# Designing a minibinder against a Zhouia STAS/SEC14 protein

The target is a STAS/SEC14 domain-containing protein from Zhouia.

Target sequence: MNEKYKYYYDPNTRILYRAHYGNISIEDIFESWNLAIKNNLIPKDVNGFILDYRDANLNVNLADHKKIIAYFDTREDQFGGKKFAVLVDTPKNTVVPFVIEHTPKHYILKTFTTEEAAIDWMLNNEYP

Starting binder: NEEESEEEKKEREEVKKLLLEVYREAKKKGDKVKMELVKLLFKAFNGEDGQDEEDFKELLKLR

This is the structural model for those sequences.
């Protein structure tokens, strides 16, 4: 299998799912999102994103958290105010997403270990 | 020869400061789950995360 990413869009919830596999670098993150935008994989009315890293190794440096934030903040038309649920099940894969979660930005991100919890959070309008 | 650049050292210190701020706010609110999560993330940040994974997963479910 040569694919690092698999997309699934649920039109009922308007959640765009993306599963990740293998080692994922910051370049992989930017390239994959660039391609998603270029190929119109992100519906205009998307409610939010569930990004699953549980089968991957998130191989990013600490400084990369600022670069990741800037990538999405400069694309506010697509991502502003959107919820990103990040599925992680190791402390190592969680450090950078957790830092992003608590850093000011124009979108909302939270970490989870299960898809169910992420969906519940995504659909609950009480929390950003 | 350095293992870590000056930029990486600065970012490492900024992350430590952020984690400490999150911990302090959790303590003020009595959020013990977040306090323990931050402790486990701090261990992972320092390379000592393998034996705490089950505790980590359980803490994430609770928050």

All structures and outcomes here are computed predictions, not experimental measurements.

## Around target Phe98, Glu101 and His102

The first mutant combines V22A and E53K. In the starting binder, our initial baseline, Val22 rests on target Phe98 and His102, and Glu53 on target Thr90 and Pro91. Against the target, this mutant is predicted to perform worse than the baseline. It has no reliable bound structure, so lost nonpolar contact and charge reversal both remain possible causes.

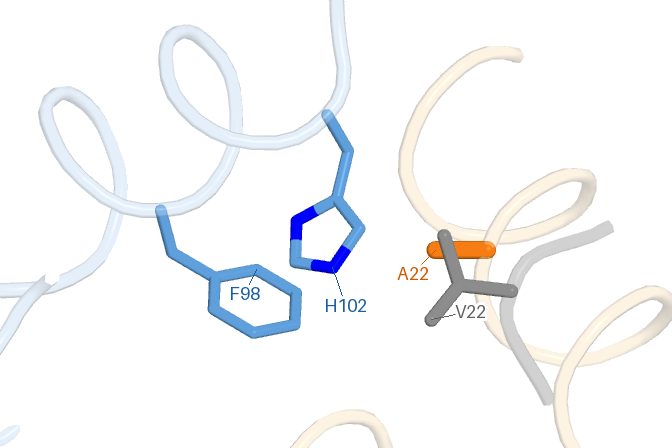
V22A beside target Phe98 and His102, with the old side chain gray, the new one orange and target residues blue. Dashes in these pictures mark polar contacts in a single prediction; the description keeps to bonds found in a majority of the models.

Next come K34Q and F45V. Binder Lys34 only grazes target His102, while Phe45 lies against target Leu62. Computationally, this mutant binds far more favorably than the baseline, and both changes carry forward. Gln34 meets target Phe98 and hydrogen-bonds to His102, while Val45 touches target Val95. A neutral amide may suit that aromatic patch better than a charge, though either change could drive the gain.

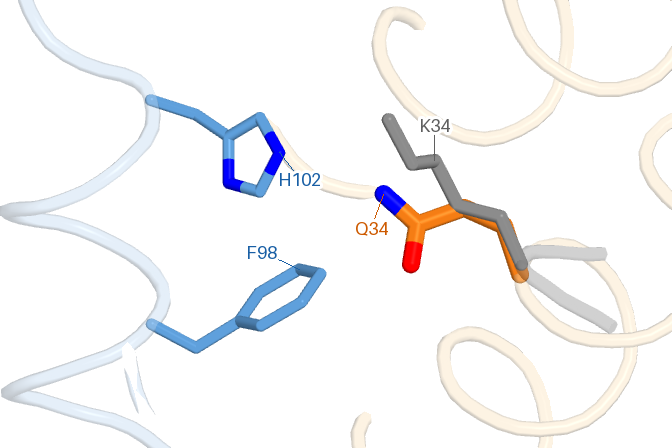
K34Q beside target Phe98 and His102.

V38L and R63H alter a valine touching target Phe98 and the terminal arginine, which forms a salt bridge with target Glu101 and hydrogen-bonds to Thr111. We'd expect weaker binding than the baseline's. Leu38 still reaches target Phe98, but His63 finds no steady partner, suggesting that histidine lacks the reach and charge to anchor this end.

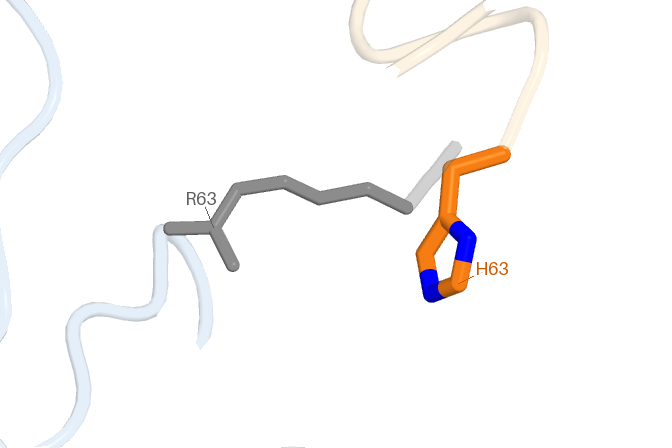
R63H with the old binder overlaid on the new pose and no target residue near enough to draw.

## The target's Leu62 patch and Thr90 loop

V15F and V45H replace binder valines that touch target Leu62 and Val99, and target Val95, respectively. Following these changes, the modelled complex is much less stable than the baseline's. No dependable pose emerges; the rings may be too bulky for these sites.

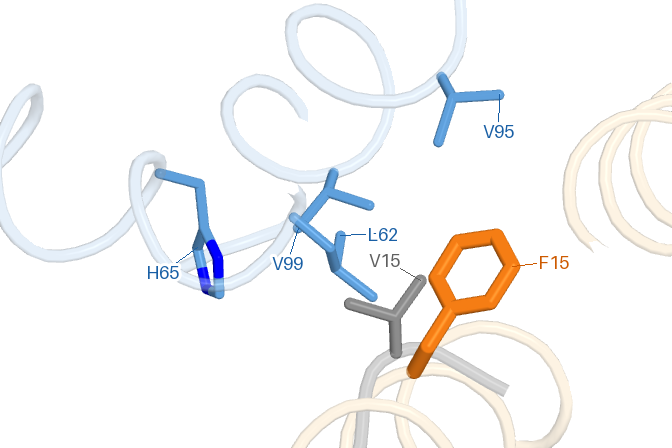
V15F among target Leu62, His65, Val95 and Val99.

L19N alters a leucine lying on target Phe98, and E53K a glutamate against target Thr90. Relative to the baseline, the pair makes the predicted interaction much weaker. The binder's placement is uncertain. Both mutants containing E53K fare poorly, but each also gives up a nonpolar neighbor of target Phe98, so the lysine cannot be singled out.

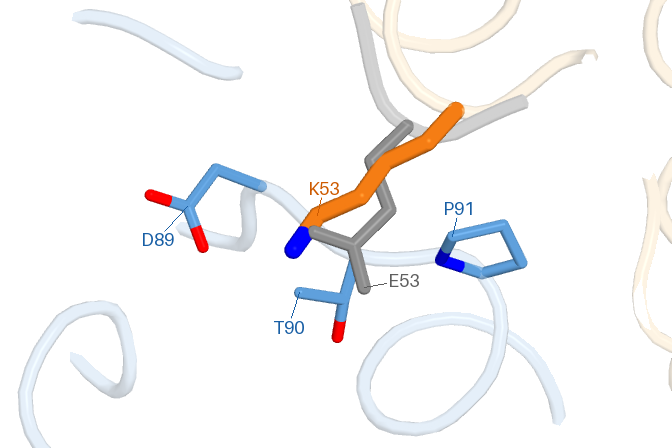
E53K beside target Asp89, Thr90 and Pro91.

R12F and V15T change two binder residues touching target Leu62, with Val15 also reaching target Val99. This mutant is predicted to perform far worse than the baseline. Both new side chains meet target Leu62, but Thr15 misses target Val99. Threonine's hydroxyl may be poorly accommodated on this nonpolar patch, although Phe12 could also contribute.

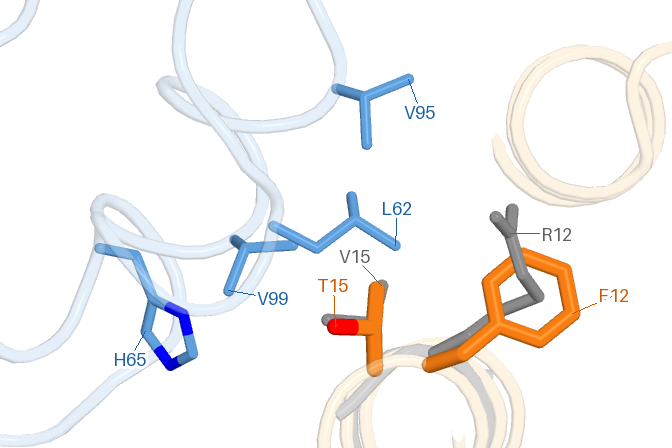
V15T and R12F with target Leu62, His65, Val95 and Val99.

E11K comes with L60V. Binder Glu11 touches target Ala63 and pairs with Lys66, while Leu60 contacts target Phe112 and Thr113. Computationally, the mutant binds much less favorably than the baseline. Lys11 puts a positive charge near target Lys66, and Val60 loses target Phe112. Repulsion and reduced packing are both plausible causes.

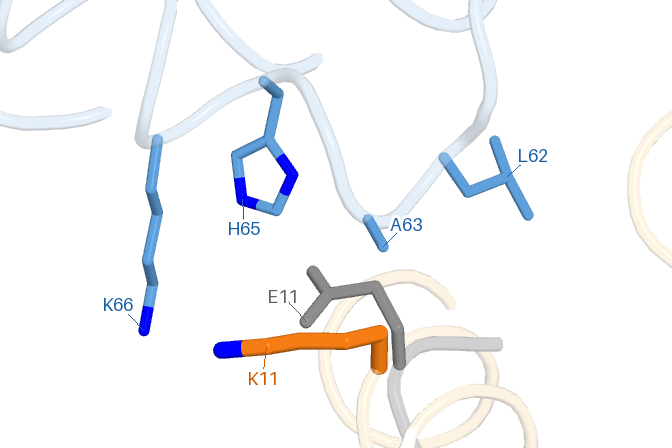
E11K near target Leu62, Ala63, His65 and Lys66.

## Along the target helix from Pro91 to Phe98

A44V and F56Y change an alanine on target Pro91 and a ring spanning target Asp89, Thr90, Pro91 and Thr94. We'd expect binding on par with the baseline, which stays in place. Tyr56 adds a hydrogen bond to target Thr94. Val44 reaches target Val95 as binder Leu41 and Val45 lose it, so gains and losses may cancel.

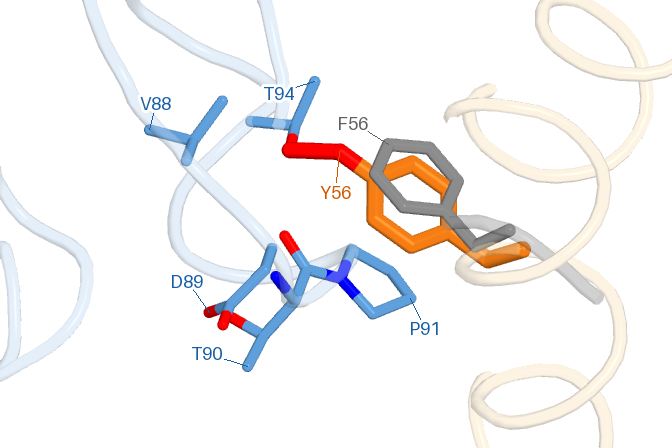
F56Y with target Val88, Asp89, Thr90, Pro91 and Thr94.

L41M is paired with K61Q. Binder Leu41 sits among target Pro91, Thr94, Val95 and Phe98; Lys61 just brushes target Thr113 and Thr114. The modelled complex is about as stable as the baseline's, and neither change is kept. Flexible, nonpolar Met41 retains leucine's partners and seems an adequate substitute. Gln61 hydrogen-bonds to target Thr113, while binder Val45 loses target Val95.

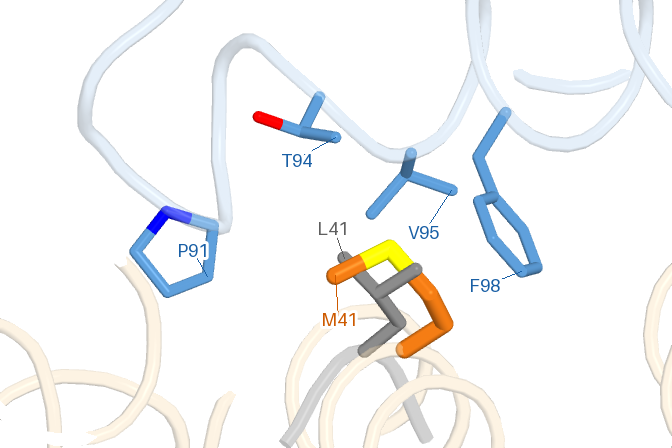
L41M among target Pro91, Thr94, Val95 and Phe98.

L41I and R63K alter that same leucine and the arginine holding target Glu101 and Thr111. Together they make the predicted interaction weaker than the baseline's. Ile41 loses target Pro91; Lys63 keeps the salt bridge but drops the hydrogen bond to target Thr111's backbone. Isoleucine's branching may fit less well, and lysine probably cannot reproduce arginine's spread of hydrogen-bond donors.

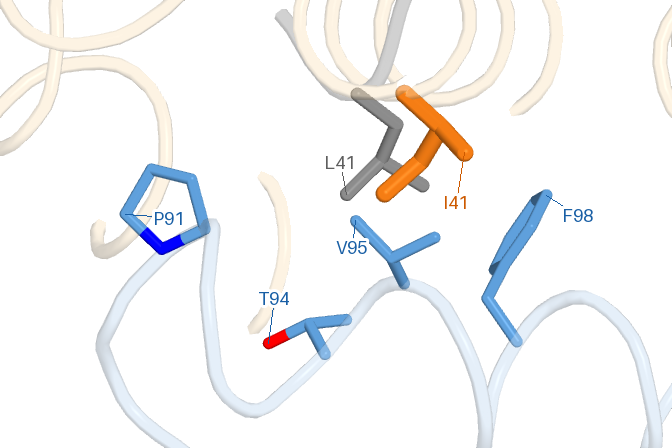
L41I among target Pro91, Thr94, Val95 and Phe98.

## Partners of the binder's first helix and nearby sites

R12Q and V38Y replace an arginine against target Leu62 and a valine against target Phe98. Predicted performance is far worse than the baseline's. No trustworthy pose is available, but this result and the V38L mutant together hint that position 38 has little room for bulk.

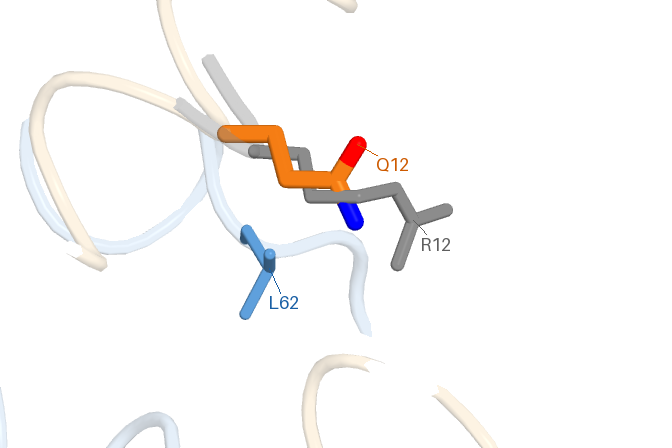
R12Q beside target Leu62.

L18I reshapes a side chain on target Val99, while F56A removes the ring covering target Asp89, Thr90, Pro91 and Thr94. Computationally, this mutant binds more favorably than the baseline and replaces it. Ile18 keeps target Val99, and Ala56 touches only target Pro91. Binder Leu37 now meets target Phe98, and binder Lys61 settles against target Thr113 and Thr114, so the helices may seat better overall.

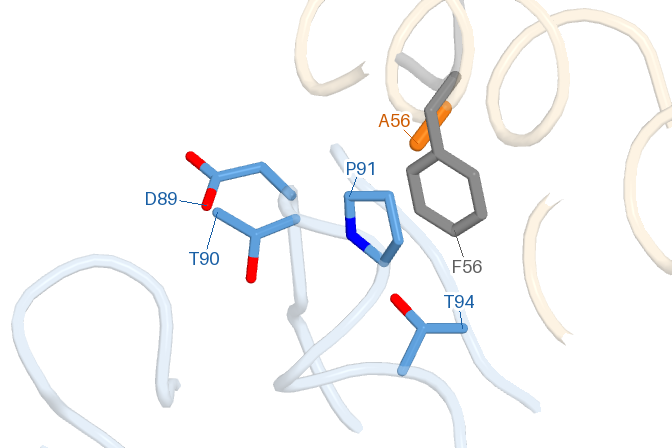
F56A with target Asp89, Thr90, Pro91 and Thr94.

E11D and K57R alter binder residues touching target Ala63 and Asp89, respectively. We'd expect binding to match the baseline's, and neither change carries forward. Both contacts and both charges persist, which probably explains the similar result.

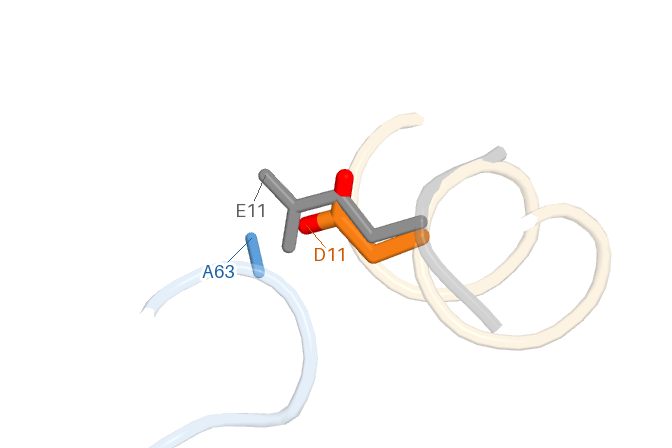
E11D beside target Ala63.

## The target's turn from Asp89 to Thr94

V38A shortens the valine on target Phe98, and A56L extends the alanine on target Pro91. Following these changes, the modelled complex is more stable, and this mutant becomes the baseline. Ala38 has no lasting target contact, while Leu56 spans target Asp89, Thr90, Pro91 and Thr94. Leucine may restore coverage without a rigid ring, though the extra room at position 38 could matter too.

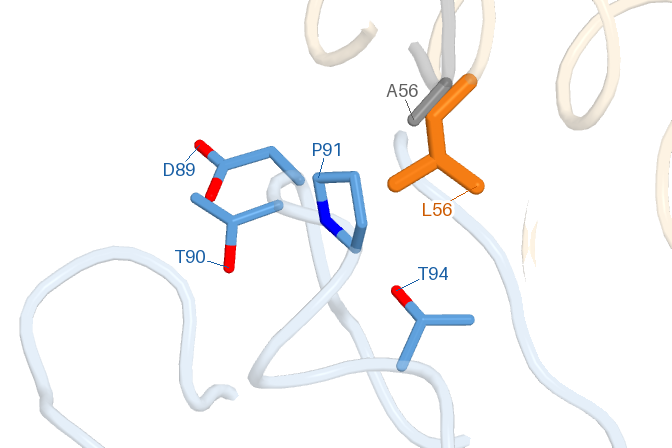
A56L with target Asp89, Thr90, Pro91 and Thr94.

Q51G changes a binder loop residue with no steady partner, and L56H replaces the leucine covering this turn. Relative to the baseline, the predicted interaction is much weaker. Yet His56 keeps leucine's contacts and adds hydrogen bonds to target Thr94 and the Thr90 backbone. The contacts do not explain the loss; burying a polar ring or loosening the loop with glycine might.

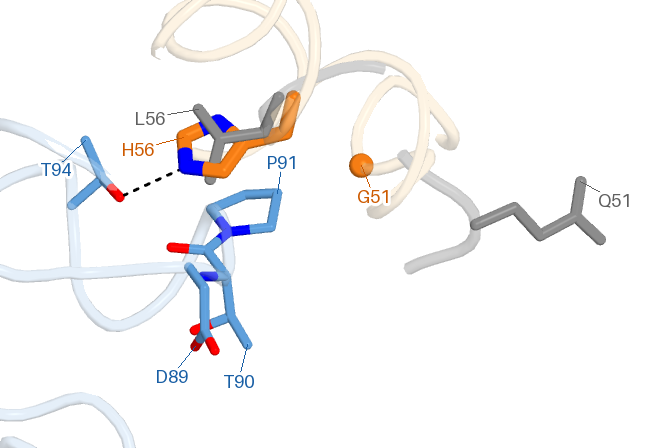
L56H and Q51G with target Asp89, Thr90, Pro91 and Thr94.

E53Q neutralizes the glutamate on target Thr90 and Pro91, and L59A trims a leucine without a regular target contact. This mutant is predicted to perform on par with the baseline and is not kept. Gln53 retains only target Pro91, binder Leu56 loses some coverage, and binder Leu60 and Arg63 gain contacts. A negative charge at position 53 appears dispensable.

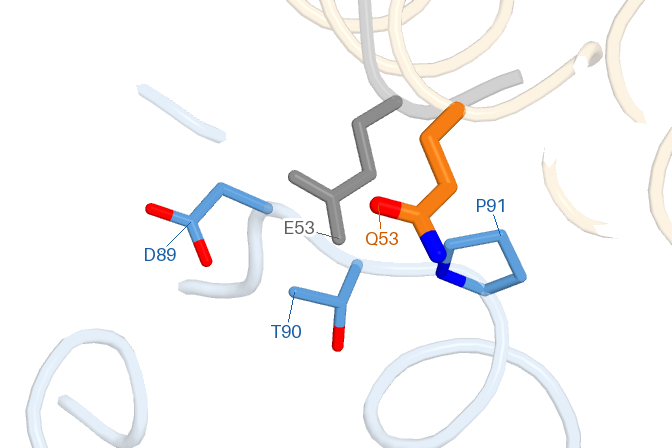
E53Q beside target Asp89, Thr90 and Pro91.

L40V and L56H replace a leucine touching target Pro91 and the leucine across the turn. Computationally, the mutant binds less favorably than the baseline. Val40 keeps its contact, and His56 again hydrogen-bonds to target Thr94. Two losses with different companion changes suggest that histidine's hydrogen bonding does not repay the cost of shedding water here.

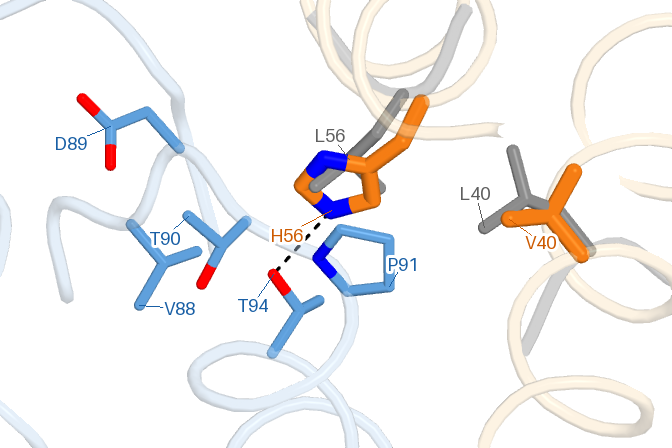
L56H and L40V with target Val88, Asp89, Thr90, Pro91 and Thr94.

## The whole interface

The best design carries L18I, K34Q, V38A, F45V and F56L. It is predicted to bind far better than the starting binder, with a confidently modelled interface.

Final binder: NEEESEEEKKEREEVKKILLEVYREAKKKGDKVQMELAKLLFKAVNGEDGQDEEDLKELLKLR

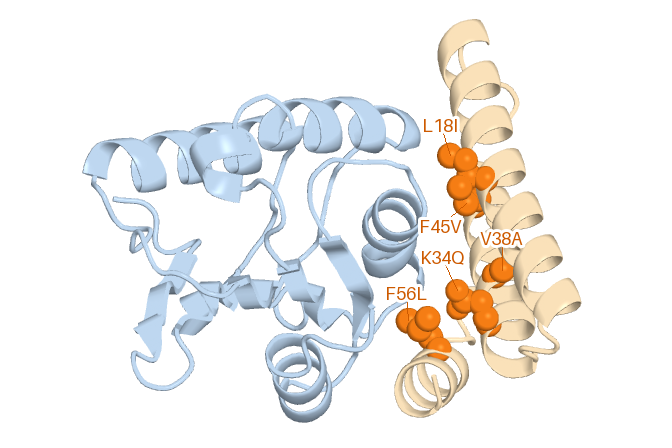
The final complex, with the target pale blue, the binder pale orange and side chains that differ from the start as orange spheres.

Because every mutant pairs two changes, preferences at single positions are inferences. The predictions favor an aliphatic core: binder Val15 and Ile18 against target Leu62 and Val99; binder Leu19, Val22 and Leu37 around target Phe98; leucine or methionine at 41 along the target helix; and valine at 45 on target Val95. They also favor a small residue at binder position 38 and leucine at 56.

Around that core, they favor matched polar groups: binder Gln34 at target His102, binder Arg63 at target Glu101 and Thr111, and acidic residues at 11 and 14 near target Lys66. They disfavor a positive charge at binder position 11, rings at 15, 38 or 45, polar replacements at 15 or 19, and histidine at 56, even when it adds hydrogen bonds.